# Mutations in a minibinder against ribosomal protein bS18-alanine N-acetyltransferase

The binder covers a mixed surface of [ribosomal protein bS18]-alanine N-acetyltransferase from the FCB group: strands bearing hydrophobic side chains, bordered by loops and helices with aromatic and charged residues. The starting design, 89 residues long, meets it with two helices and their connecting loop. Nothing was assayed; all structures and effects on binding are model predictions.

Target: MIQIQDVVIGLMTPLHLPQVLEIERASYPDPWTQATFMRELNASKIAVTIVAHQDDTVCGYIISWMILEEVHIGNVAVASEYRRHGIGRMMMEWLLEEGIQRGCTFSTLEVRRSNQAAQLMYQNLGFRAVGCRKTYYSEPVEDAIVMLKSL

Starting design: SEEDFIEAFFAFLRDPEPHPRNEPRVRLFAEFLLIILYRKHGVGGSATLVDGDTRIDFHIDEREGRARVYLKNAPTKDFVLTVDVEELQ

Predicted structure:
Amino acid sequence: MIQIQDVVIGLMTPLHLPQVLEIERASYPDPWTQATFMRELNASKIAVTIVAHQDDTVCGYIISWMILEEVHIGNVAVASEYRRHGIGRMMMEWLLEEGIQRGCTFSTLEVRRSNQAAQLMYQNLGFRAVGCRKTYYSEPVEDAIVMLKSL
Amino acid sequence: SEEDFIEAFFAFLRDPEPHPRNEPRVRLFAEFLLIILYRKHGVGGSATLVDGDTRIDFHIDEREGRARVYLKNAPTKDFVLTVDVEELQ
């Protein structure tokens, strides 16, 4: 039984990457590489990339960008054994609060039309569907639902 | 800031081994550049940004109601994005 106690949300560092890459490979058919993650960690004042961890174990991560007044959510992933324990919600709440403190007034994201579980989680966080991007995803090709939350 | 975003976009474009999943990010960032141009100049605005070998030209065409970004990036192919100006509001 996984007990969710003392989960800490913080900025991703290179020390987290071995475990982040394991989660990434389990979550996406075309996972990012270590080089891609390192580029996001090193290069961008607009990137806000976070992890949830319990002691030394990474439970999940979010990749996001804060541009103008928008928090754009890129990737949200939770390790399979930690799913359905509210970790995705905890990370999202932390990130949206950080966006508010940086002057952001809304957040957007894309999610696969078929991913109803993620869409429900975002709806419970106050996101609503506002649009569609045709054939946005690959492997397999699929439309994205664009969702938005006012902050 | 706008400057932080522009710097990040050029840094992103300089990736010598871009991941295929990053192509939508080029579109997203190009849309933000068009929003910045629209806020500064309105319709009829244009600008050129250069960083090393990488060049970004953008233009907002009042007659057509369209905005375009042309991207030339030394390690990647040219990219063209066209959106309706209404989408920038």

Each variant is built on and compared with the reference, the best design up to that point. Residues belong to the binder unless marked as the target's.

## D15E + R21L

D15E + R21L is predicted to impair binding severely. In the reference, D15 on the first helix pairs with target R39, while R21 on the second forms salt bridges with target E24 and D30. Leucine cannot supply that charge, but the variant has no reliable pose to show which mutation matters.

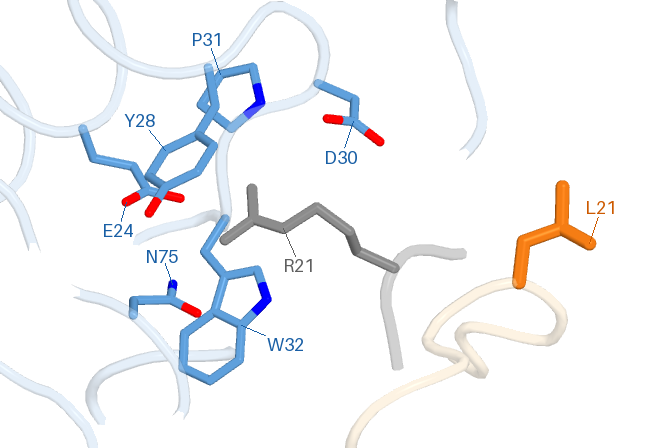
R21L overlaid on the earlier pose near target E24, D30 and W32, with the old side chain gray, the new one orange and target residues blue. Throughout, dashed lines are the polar contacts of just the one model drawn; the description keeps to bonds found in a majority of the models.

## F12W + H19D

F12W + H19D comes out far behind in the prediction. F12 has no persistent target contact, whereas loop residue H19 hydrogen-bonds to the backbone of target D30 and P31. The variant cannot be placed with confidence; an aspartate beside target D30 may be repelled.

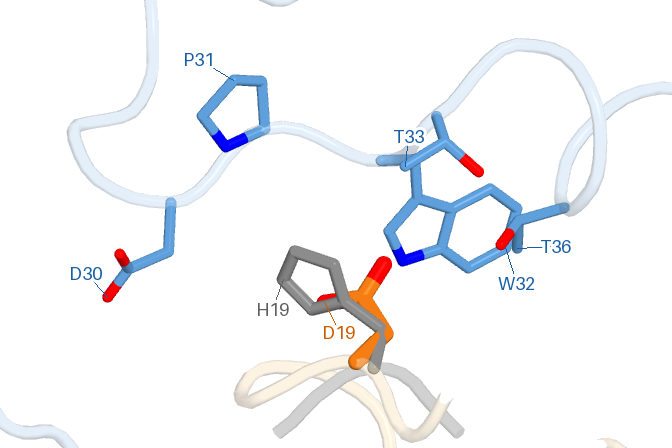
H19D with target D30, P31 and W32.

## D4T + F12V

D4T + F12V is predicted to be harmful, and its binding mode is uncertain. Threonine removes the negative charge resting against target K45. Valine shrinks position 12, which might support the binder's own first helix.

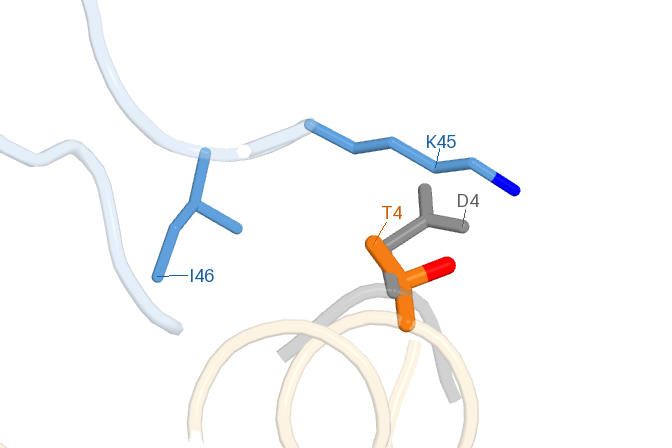
D4T with target K45 and I46.

## F5N + D15E

F5N + D15E is predicted to be very harmful. F5 covers target I46 and I67, hydrophobic side chains poorly suited to asparagine. No dependable pose emerges, and the longer acid at position 15 may share responsibility.

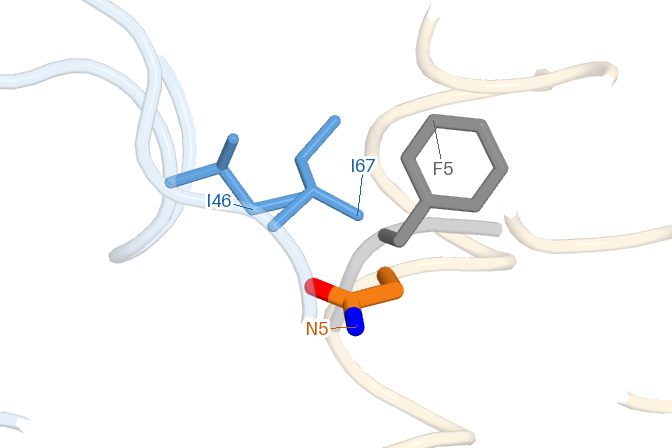
F5N with target I46 and I67.

## P24R + R25K

P24R + R25K is predicted to improve binding and becomes the reference. On the second helix, P24 touches target Y136, while R24 lies against both Y136 and Y137. K25 retains the contact with target W65 and adds a salt bridge to target E40. Nearby, E17 gains hydrogen bonds to target T33 and T36, and L28 reaches target W65. Either mutation could account for the gain.

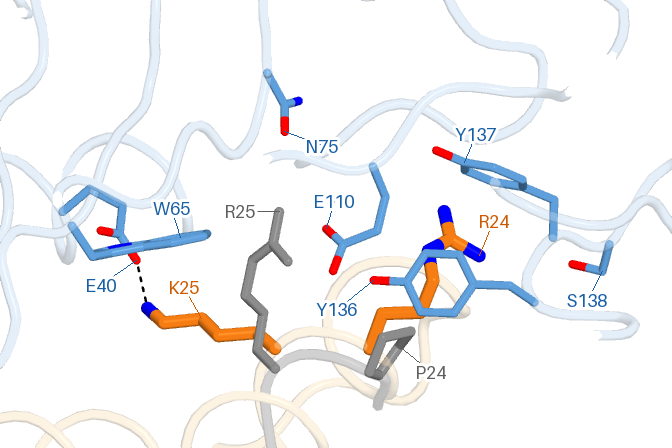
P24R and R25K with target E40, W65, Y136 and Y137.

## H19Y + E31K

H19Y + E31K comes out behind in the prediction. Tyrosine loses the histidine's hold on target D30, P31 and W32. On the second helix, the salt bridge between E31 and target R133 gives way to neighbouring positive charges. Both changes plausibly contribute.

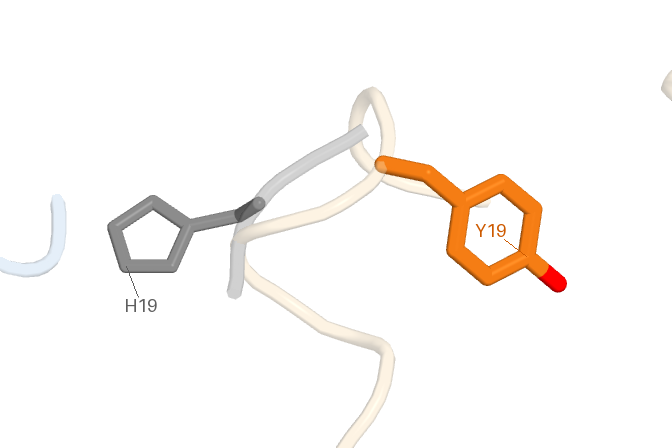
H19Y, with the old binder overlaid on the new pose and no target residue near enough to draw.

## D4L + R39M

D4L + R39M is predicted to impair binding greatly, leaving no trustworthy pose. In the reference, D4 pairs with target K45, and binder R39, on the second helix, with target E69. Neither hydrophobic replacement can form a salt bridge, which may explain the loss.

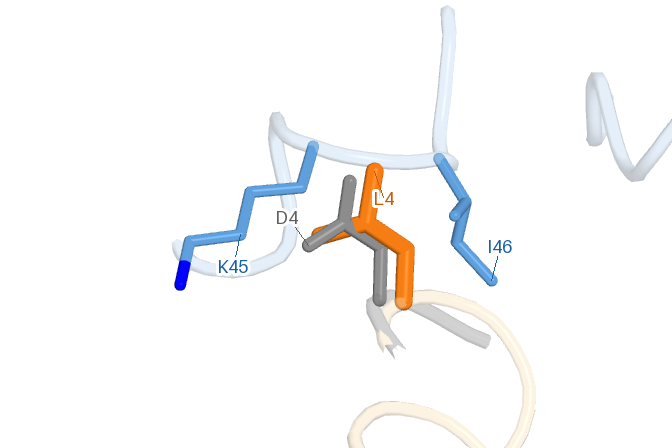
D4L with target K45 and I46.

## P16L + L33A

P16L + L33A is predicted to be helpful and is carried forward. Neither loop position 16 nor helical position 33 consistently touches the target, before or after. D15 even loses its salt bridge to target R39, and E17 its bonds to target T33 and T36. The contacts do not explain the gain.

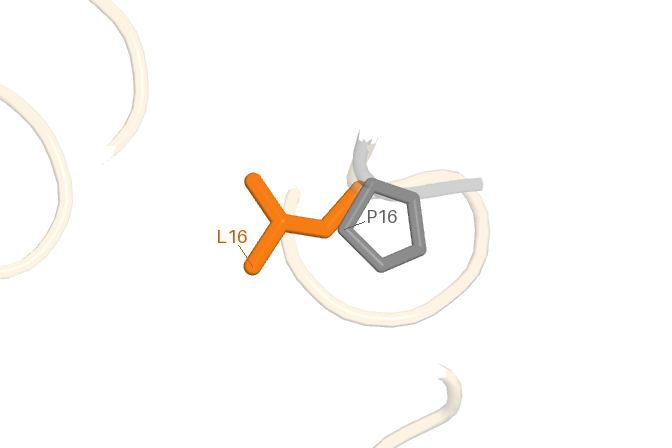
P16L, with no target residue close enough to show.

## H19S + K25R

H19S + K25R is predicted to impair binding. Serine gives up the histidine's backbone hydrogen bonds and its packing against target D30 and W32. R25 keeps target E40 and W65 and touches target W32, but approaches the like charge of target R39. E17 also loses a salt bridge that it makes with that arginine in the reference.

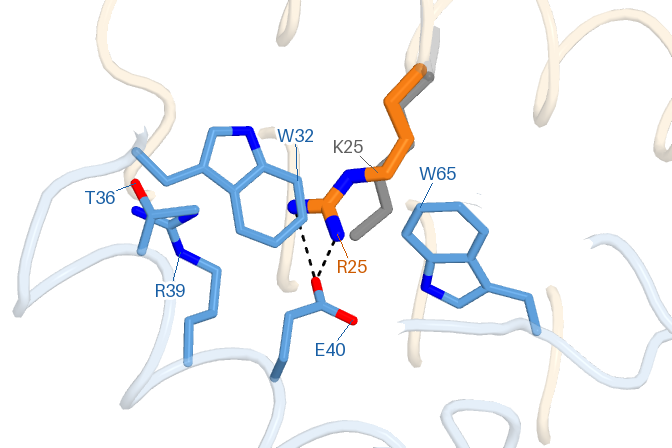
K25R with target W32, R39, E40 and W65.

## P20L + N22R

P20L + N22R falls far behind in the prediction, without a credible pose. P20 only grazes target D30 and S138, but proline may shape the start of the second helix. N22 hydrogen-bonds to target W32, an arrangement the much longer arginine may not reproduce.

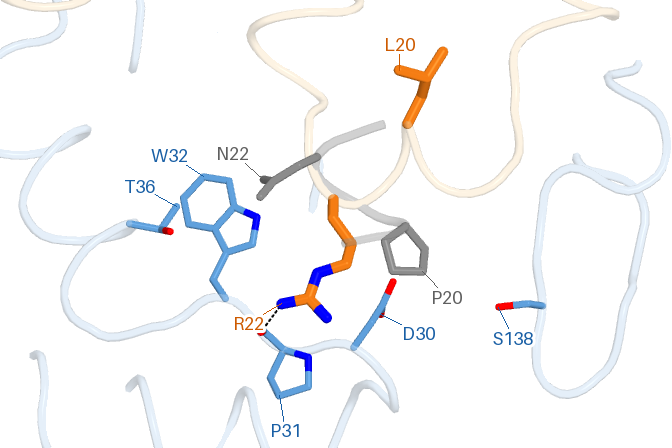
P20L and N22R with target D30, W32 and S138.

## K25R + R27Y

K25R + R27Y is predicted to be harmful. Tyrosine removes a positive charge near target R133 but finds no lasting contact. R25 again keeps target E40 and W65 while nearing target R39, and R21 loses a hydrogen bond to target N75. Lysine thus seems the better fit at position 25, although neither reversion isolates it.

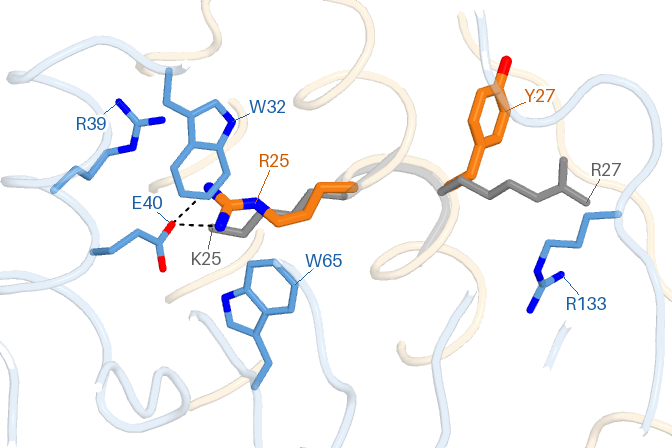
K25R and R27Y with target R39, E40, W65 and R133.

## A8V + L28A

A8V + L28A comes out a long way behind in the prediction. On the first helix, V8 keeps target I46 and adds target A43. On the second, L28 packs against target W65 and H72, whereas alanine only brushes H72. That lost packing is a likely cause, though valine is not cleared.

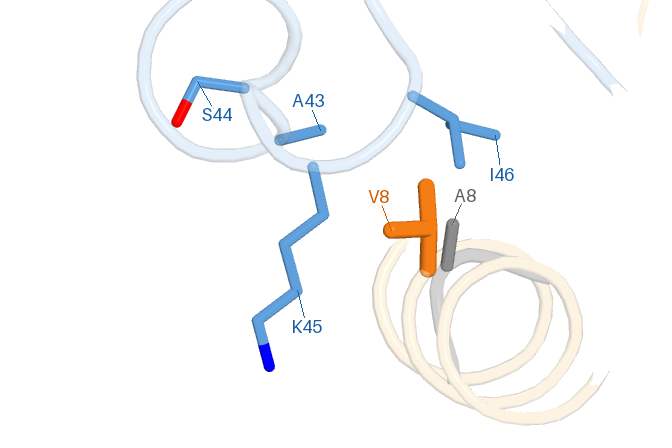
A8V with target A43 and I46.

## A30L + T54I

A30L + T54I comes out ahead in the prediction and becomes the reference. Position 30, on the second helix, and position 54, on a strand, stay clear of the target. Elsewhere, F5 regains contact with target I46, and R27 no longer sits near target R133. The larger hydrophobic residues may improve the binder's internal packing, an inference the interface cannot confirm.

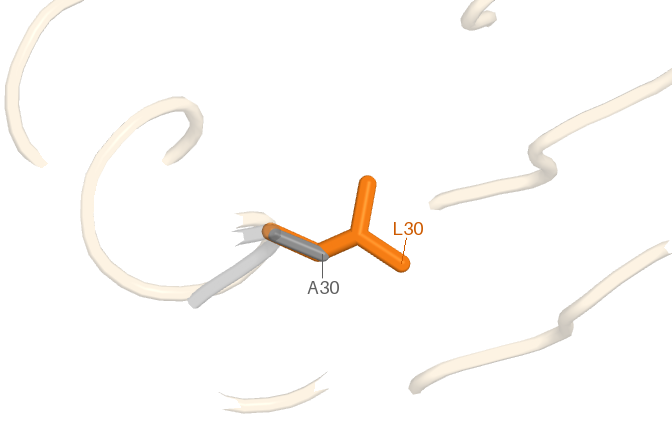
A30L, with no target residue within drawing range.

## D15E + E17M

D15E + E17M is predicted to be strongly harmful, and its placement is unresolved. D15 rests on target R39, and loop residue E17 makes a salt bridge with it that methionine cannot. Every variant containing D15E has fared much worse, but always alongside another mutation.

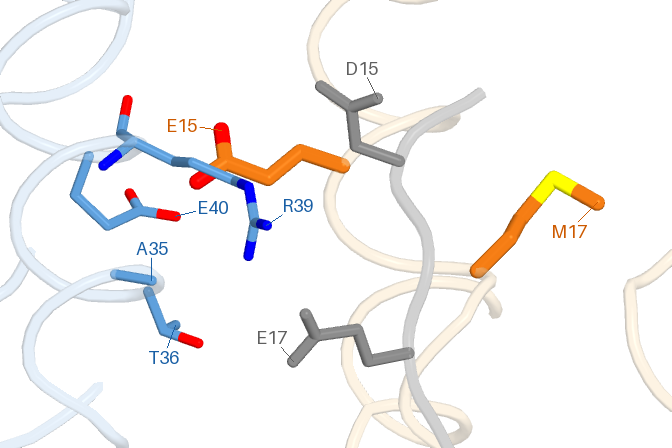
D15E and E17M overlaid on the earlier pose near target T36, R39 and E40.

## E17K + F32L

E17K + F32L is predicted to impair binding. Reversing the charge at position 17 removes the salt bridge to target R39. On the second helix, F32 spans target I67, L68 and E70, while the smaller leucine reaches only I67. Either loss could be responsible.

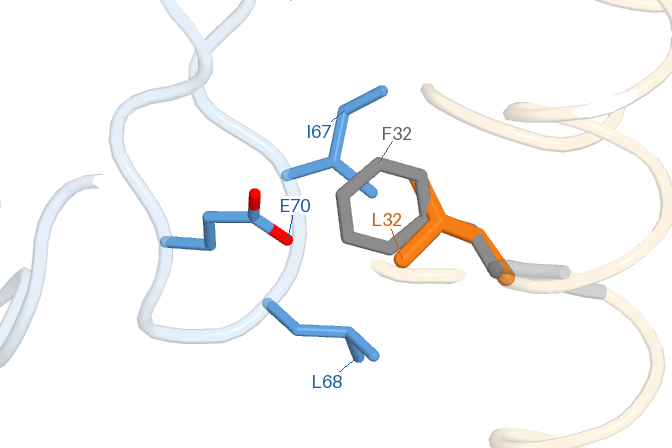
F32L with target I67, L68 and E70.

## P20Q + F29N

P20Q + F29N is predicted to be highly harmful and yields no convincing pose. F29 on the second helix lies across target I46, W65 and I67, a hydrophobic patch that a small polar amide would cover poorly. Losing the proline may add to the damage.

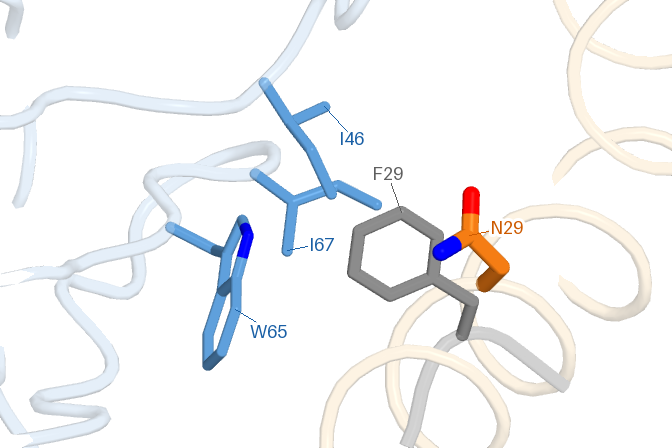
F29N with target I46, W65 and I67.

## P20I + I36L

P20I + I36L comes out far behind in the prediction. I20 grazes target D30 and S138 just as proline does, and L36 rests on target L68 just as isoleucine does, so contacts offer no explanation. All the replacements of P20 accompany large losses, suggesting a role in backbone shape, though none is tested alone.

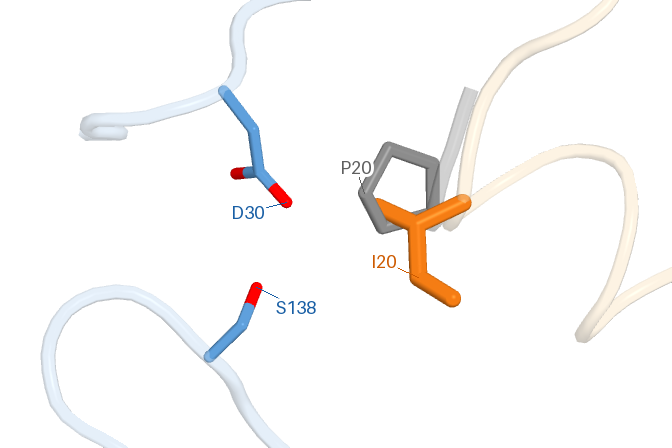
P20I with target D30 and S138.

## What the predictions favor

The best design carries P24R + R25K, P16L + L33A and A30L + T54I. It comes out far ahead of the start in the prediction, with a confidently modelled interface.

Final design: SEEDFIEAFFAFLRDLEPHPRNERKVRLFLEFALIILYRKHGVGGSATLVDGDIRIDFHIDEREGRARVYLKNAPTKDFVLTVDVEELQ

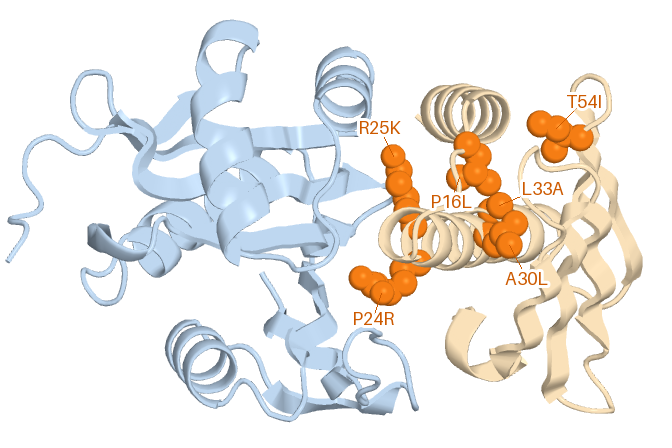
The final complex, with the target pale blue, the binder pale orange and side chains that differ from the start as orange spheres.

The predictions favor a hydrophobic centre. F5, A8, F29 and F32 cover target I46 and I67, L28 meets target W65 and H72, and I35 and I36 join F32 on target L68. Variants with smaller or polar residues at positions 5, 28, 29 or 32 are all predicted to bind less well.

Around this centre, the models favor matched charges: acids at 4, 17 and 31 facing target K45, R39 and R133, and bases at 21, 25 and 39 facing target E24, E40 and E69. Position 24 suits a long arginine against target Y136 and Y137, and position 19 a histidine beside target D30 and W32.

The predictions argue against neutralizing or reversing the paired charges, lengthening D15, restoring arginine at 25, or replacing H19 or P20. Positions away from the interface can also contribute to predicted gains. Because the mutations come in pairs, each single-position preference remains an inference.